# A nanobody against an Hpt domain protein from Oleidesulfovibrio

The surface covered by this nanobody spanned two stretches of an Hpt domain protein from Oleidesulfovibrio. One ran from a helix through a short loop into another helix, mixing exposed leucines with charged side chains. The other was a largely polar helical face.

Target sequence: MATRPMELPVFAPDEAAQHLGLRREDVLYLAGMFLQDVKAWRETLETVAVQPDLLRAAAHRLKGEAANLGAQALRAAAFALESAILSGSCRVQTEELRLALLAELEAFAQEMHDGWQGKEAGVSKVTD

Starting nanobody: EVQLVESGGGLVQAGGSLRLSCVASGIILADNVNAWYRQPPGNERDWVATIIKGITRAADSVKGRFTVSRDNAKNTLYLQMNSLEPEDTATYYCWDQMDDIWGQGTLVTVSS

Backbone model:
């Protein structure tokens, strides 16, 4: 597994809600919609892995999506990859950051499934 | 080449209405988080309203009076302002969260 870039929350819905002028329920709804796209994001990051301009564009979009969700670790990994490509980093470093981004995408998906049961319009927290 | 341009501001009497527009070029607004903020004279920029996908929210101070909307075909964000009060006097800005881009602002002055 690629290295985790930082110890940031996988999901911070209250912070995101406050920043965007949304309610917590809105962020949960957006997270549920994003979960439907996780497979597509994984496939995109794999498809564009050796195409720096396309990989940068994907990282940029994913950074913005993650910010809307309070997915702070995911956002940071996307930012790191975008920044590395823009600064001309080598293929090896870029590949490490791409794998780290994929790992954070999976961590977000896992967090939603473990602690936040998905619904058609959003997610609800599962309490034992 | 990427820019947001607000328009529709001006002088209006208290109780009146205005419709602000924000036209985007170089980016597509659809499905992005977009917001209106305002900066009253001598004060900090305050959040007014946010739109993302099918969700709209507005600050308590303008709830029921202001409505944010977006026309994706025209790539334009709107703010409908009704029942205007002197404290609504401010420069109004639109914002696109995806690229963290602000417009230049449009001045709204509400007279007593």

Residues are numbered sequentially along each chain, with no antibody numbering scheme. All structures and outcomes here were computed, and none was tested in the laboratory. Each step made one substitution in the reference, the best design up to that point.

## Arg57Trp

Arg57Trp, in the binder's CDR2, was predicted to impair binding severely. Arginine had lain against target Leu22 and Arg23 and formed a salt bridge with Asp26. With tryptophan, which is bulky and uncharged, no reliable binding pose emerged, so its contacts could not be assessed.

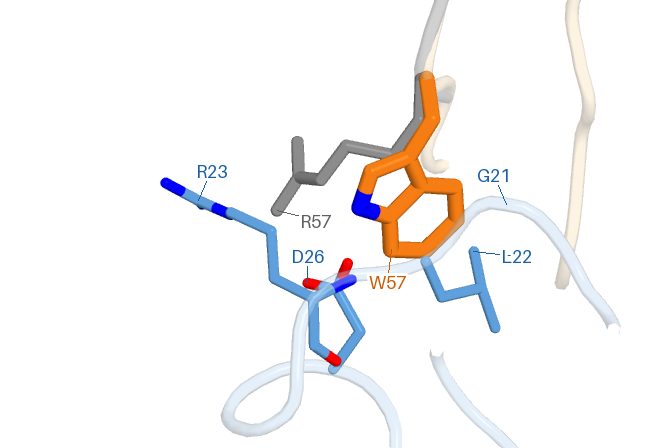
Arg57Trp overlaid on the earlier pose near target Leu22, Arg23 and Asp26, with the old side chain gray, the new one orange and target residues blue. Only one of the repeated predictions is pictured each time, with dashes for its possible hydrogen bonds; some don't hold up in repeat predictions, and the text doesn't count them.

## Arg57Leu

With Arg57Leu, the modelled interaction got far weaker. Again the complex could not be placed with confidence. Leucine is smaller than tryptophan but equally unable to pair with target Asp26, suggesting that bulk alone was not the problem.

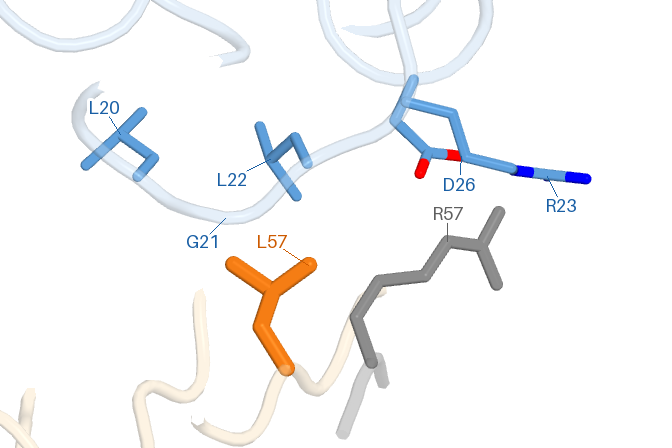
Arg57Leu beside target Leu22, Arg23 and Asp26.

## Ile55Leu

Ile55Leu, also in CDR2, was computed to be unfavorable. Isoleucine had rested on target Asp26 and Tyr29, whereas leucine touched Asp26 and Leu30. Binder Ile52 also lost contact with target Leu22, so moving a side-chain branch apparently disturbed the neighboring packing.

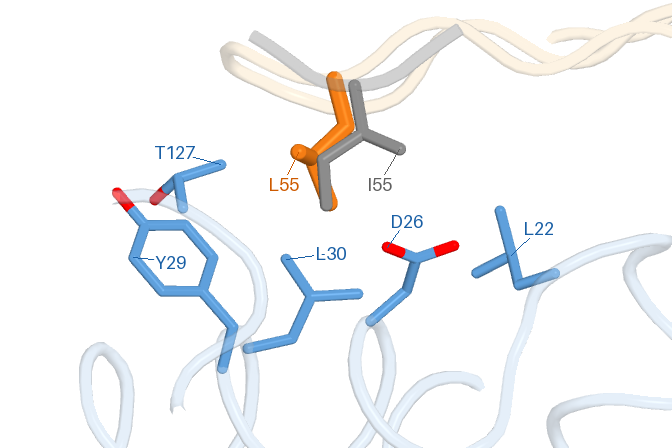
Ile55Leu among target Leu22, Asp26, Tyr29 and Leu30.

## Met98Leu

Met98Leu, in CDR3, left predicted binding about the same. Methionine had lain across target Arg61 and Gly64, and leucine leaned on His60 instead. This exchange of contacts offered no evident advantage, and methionine stayed.

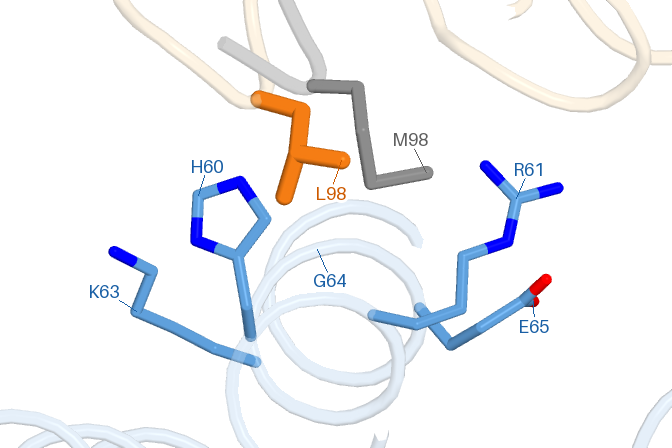
Met98Leu near target His60, Arg61 and Gly64.

## Arg57His

The Arg57His variant was predicted to bind more weakly. Histidine kept the packing against target Leu22 and Arg23, but a hydrogen bond to Asp26 replaced the salt bridge. Shorter and mostly neutral, histidine was probably a poorer partner for that carboxylate. Binder Trp95, in CDR3, also lost its contact with target Leu20.

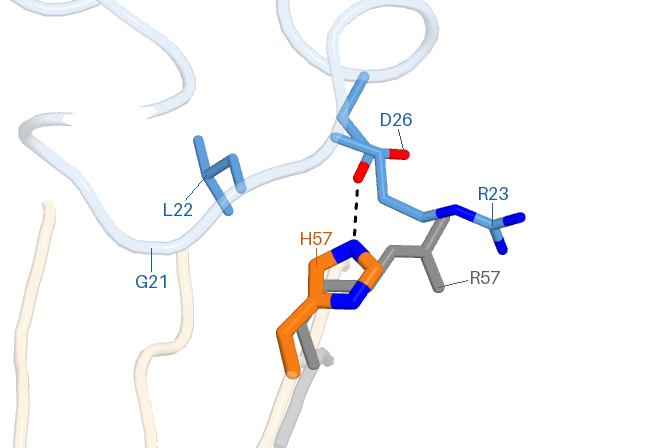
Arg57His beside target Leu22, Arg23 and Asp26.

## Ile55Val

Ile55Val weakened the modelled interaction. Valine still reached target Asp26 and Tyr29, but binder Ile52 again parted from Leu22, and binder Arg57 traded its packing on Arg23 for packing on Asp26. Isoleucine's extra carbon may have helped hold its neighbors in place.

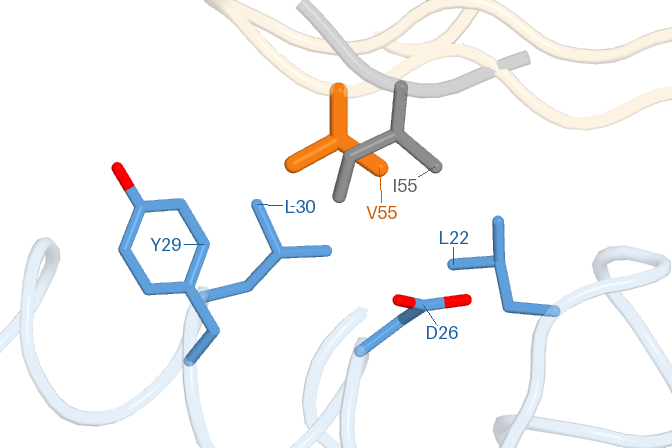
Ile55Val among target Leu22, Asp26, Tyr29 and Leu30.

## Asp99Glu

Asp99Glu, in CDR3, was predicted to improve binding. Aspartate had hydrogen-bonded to target His60, and glutamate kept that bond while also packing against the histidine. The added methylene presumably gave closer contact without sacrificing the carboxylate. This design became the reference.

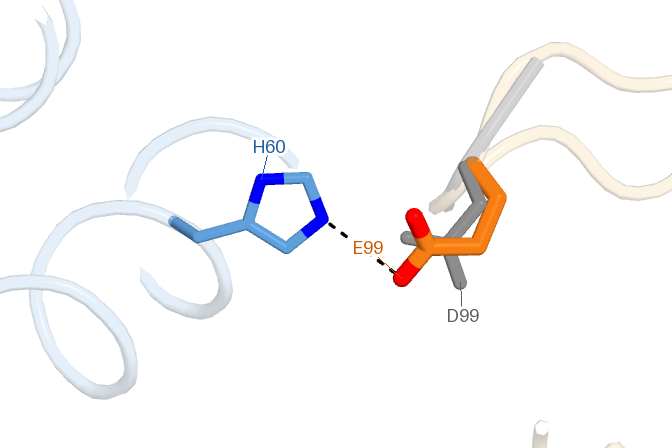
Asp99Glu next to target His60.

## Met98Leu with Glu99 present

In the new reference, Met98Leu was computed to be unfavorable. Leucine again exchanged target Arg61 and Gly64 for His60. This time binder CDR1 suffered too: Asn32 lost a hydrogen bond the reference had made to Arg61, and Val33 lost contact with Leu20. Those losses may explain why a previously neutral substitution now carried a cost.

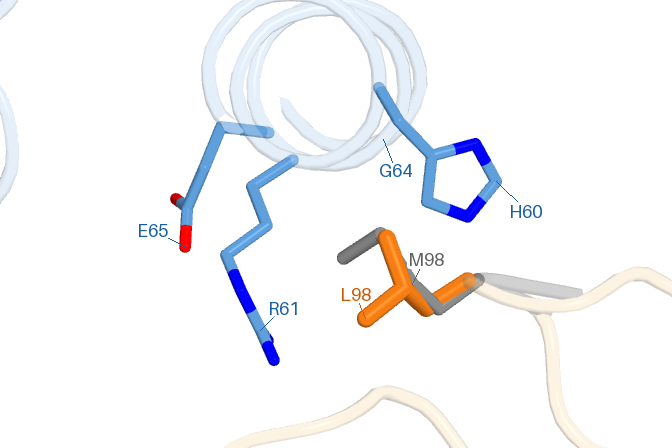
Met98Leu near target His60, Arg61 and Gly64.

## Arg57His with Glu99 present

Arg57His made the modelled interaction much weaker in this background. Histidine packed on target Leu22 and Arg23 and hydrogen-bonded to both Arg23 and Asp26. The binder's framework Lys63 also no longer sat near the like charge of Arg23. Neither apparent benefit seemed to make up for the missing salt bridge.

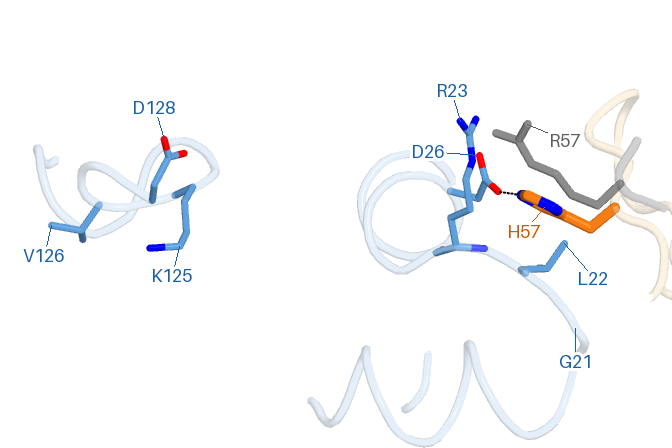
Arg57His beside target Leu22, Arg23 and Asp26.

## Met98Gln

The Met98Gln design was predicted to bind more tightly. Glutamine gave up methionine's contact with target Gly64, stayed against Arg61 and added a hydrogen bond to the His60 backbone. The backbone of binder Asp31 also gained a hydrogen bond to Arg61. A flexible side chain with an amide tip plausibly suited this polar helix better than methionine or leucine. Gln98 joined Glu99 in the reference.

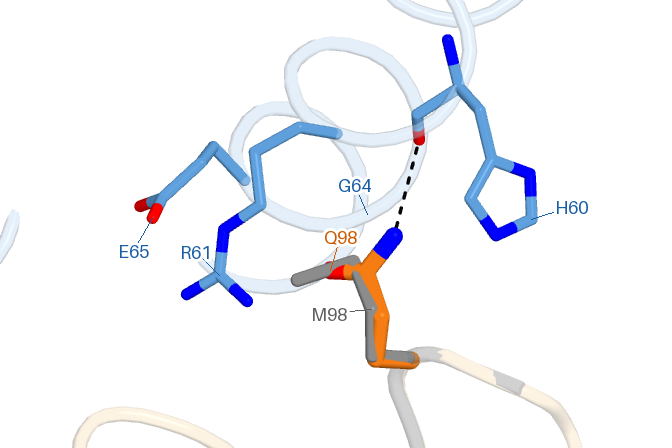
Met98Gln near target His60, Arg61 and Gly64.

## Val33Leu

Val33Leu, in CDR1, was computed to be favorable. In the reference, valine touched only target Asn68, but the longer leucine reached Leu20 as well, probably filling a gap with hydrophobic contact. Binder Ile52 gained contact with Asn68 and binder Gln97 hydrogen-bonded to the Gly64 backbone, although Asp31 lost its bond to Arg61. Leu33 was carried forward.

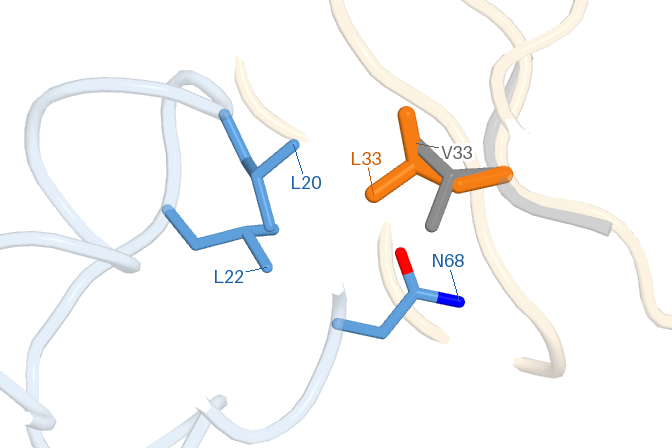
Val33Leu among target Leu20, Leu22 and Asn68.

## Ile52Val

Ile52Val, in CDR2, made little difference to predicted binding. Valine kept the contacts with target Leu22 and Leu30 and lost only the one with Asn68, suggesting that the two leucines were the partners that mattered. The reference retained isoleucine.

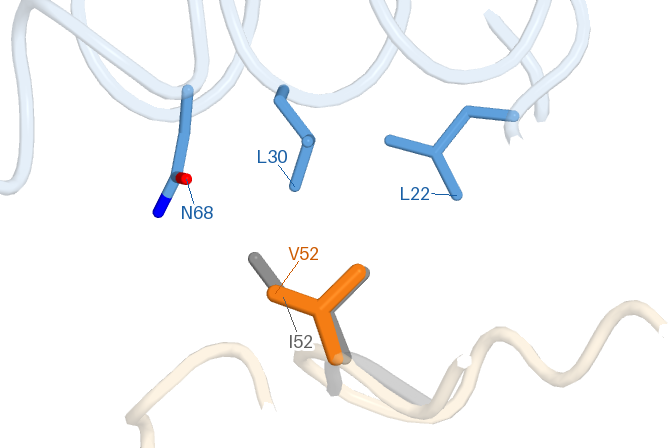
Ile52Val among target Leu22, Leu30 and Asn68.

## Ile55Tyr

Ile55Tyr was predicted to impair binding greatly. Isoleucine by now touched target Asp26, Tyr29 and Leu30. Tyrosine engaged only Asp26, through packing and a hydrogen bond, and the binder's pose shifted. Binder Ile52 came away from Leu22, and binder Lys53 from Leu30. The ring probably fitted poorly, at a cost that one hydrogen bond could not repay.

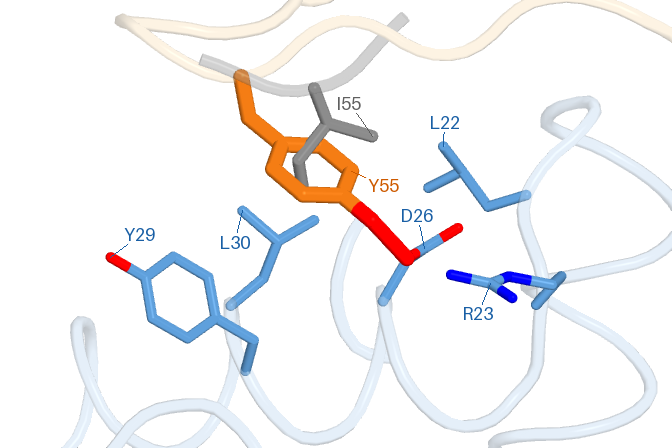
Ile55Tyr among target Leu22, Asp26, Tyr29 and Leu30.

## Asp31Glu

With Asp31Glu, in CDR1, the modelled interaction was essentially unchanged. Both side chains merely grazed target Arg61, so lengthening the acid produced no salt bridge despite the opposite charge nearby. Aspartate remained.

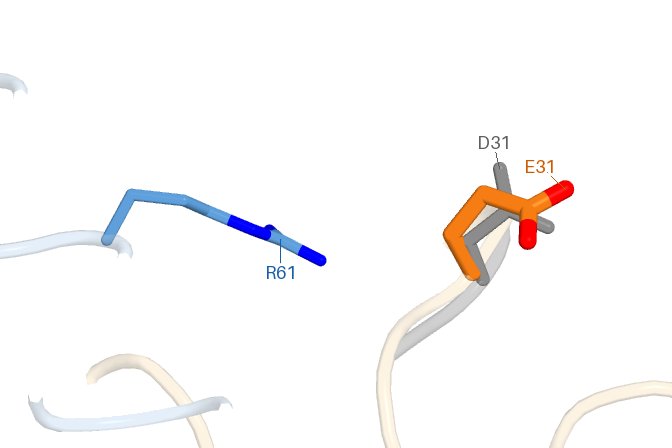
Asp31Glu near target Arg61.

## Arg57Ala

Arg57Ala was computed to be strongly unfavorable. Alanine only brushed target Gly21 and Leu22, giving up the packing on Leu22 and Arg23 and the salt bridge to Asp26. Binder Gln97 lost its bond to the Gly64 backbone, while binder Lys63 moved away from Arg23. Arginine's reach and charge appeared to outweigh any repulsion from target Arg23.

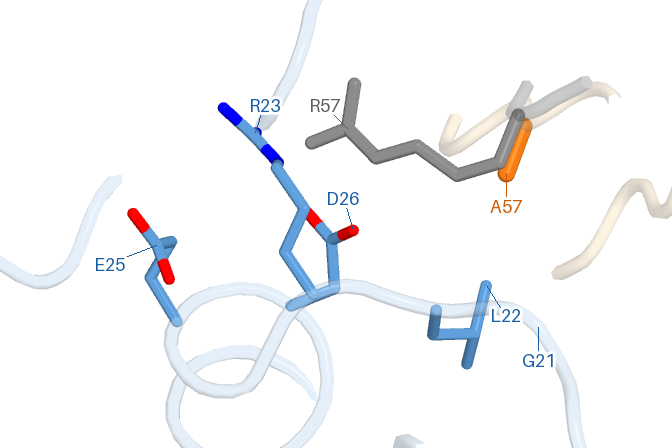
Arg57Ala near target Gly21, Leu22, Arg23 and Asp26.

## Thr50Leu

The Thr50Leu variant, altered in CDR2, was predicted to bind far more weakly. Threonine had hydrogen-bonded to the backbone of target Leu20 while touching Leu22. Leucine, which has no hydroxyl, kept only the Leu22 contact, and binder Ile52 and Arg57 both lost their packing on that residue. The larger side chain may have crowded them out.

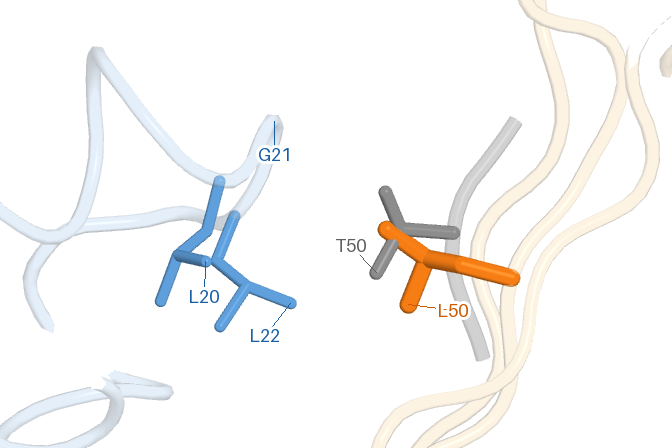
Thr50Leu beside target Leu20, Gly21 and Leu22.

## Leu33Phe

Leu33Phe made the modelled interaction much weaker. Phenylalanine kept leucine's contact with target Leu20 but exchanged Asn68 for Leu22. Binder Thr50 lost its packing on Leu22, Trp95 its packing on Leu20, and Gln97 its bond to the Gly64 backbone. A space that suited leucine better than valine was apparently too tight for an aromatic ring.

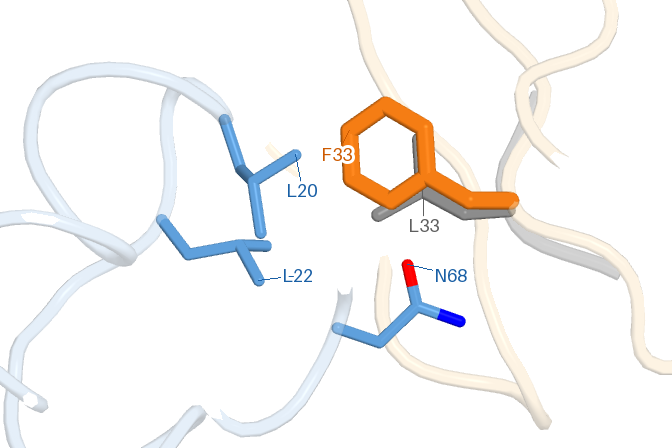
Leu33Phe among target Leu20, Leu22 and Asn68.

## The resulting design

The best design was Val33Leu + Met98Gln + Asp99Glu. It was predicted to bind far more tightly than the starting nanobody, with a confidently modelled interface.

Its sequence: EVQLVESGGGLVQAGGSLRLSCVASGIILADNLNAWYRQPPGNERDWVATIIKGITRAADSVKGRFTVSRDNAKNTLYLQMNSLEPEDTATYYCWDQQEDIWGQGTLVTVSS

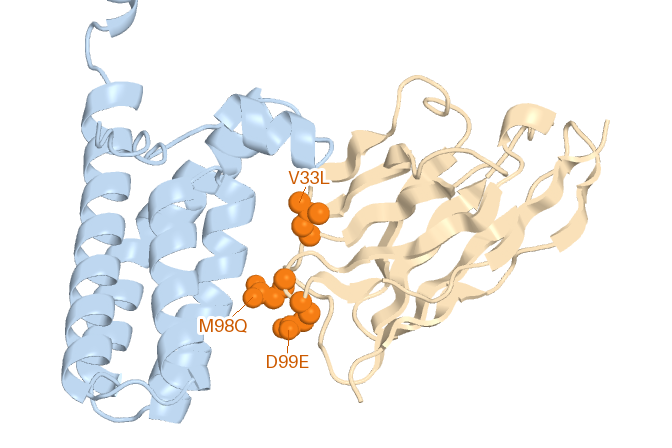
The whole complex, with the target pale blue, the binder pale orange and the side chains at Leu33, Gln98 and Glu99 as orange spheres.

## What this target wants from a binder

Around target Leu20, Leu22 and Leu30, the predictions favored closely fitted aliphatic side chains: leucine at binder position 33, isoleucine or valine at 52, and isoleucine specifically at 55. They also favored threonine at 50, which bonded to the Leu20 backbone, and arginine at 57, which paired with Asp26 and outperformed every replacement tried. Binder Trp47, Lys53 and Trp95 added packing, but their importance was not tested.

On the target helix running from His60 to Asn68, the predictions favored polar side chains with enough reach: glutamine at binder position 98 for the His60 backbone and glutamate at 99 for the same histidine. Binder Asn32 and Gln97, neither of which was varied, supplied further hydrogen bonds, while peripheral position 31 accepted either acid.

The computed outcomes argued against giving up the salt bridge at 57, placing aromatic rings at 33 or 55, or putting leucine at 50 or 98. A new contact was seldom worthwhile when neighboring residues lost their hold on target Leu20 or Leu22.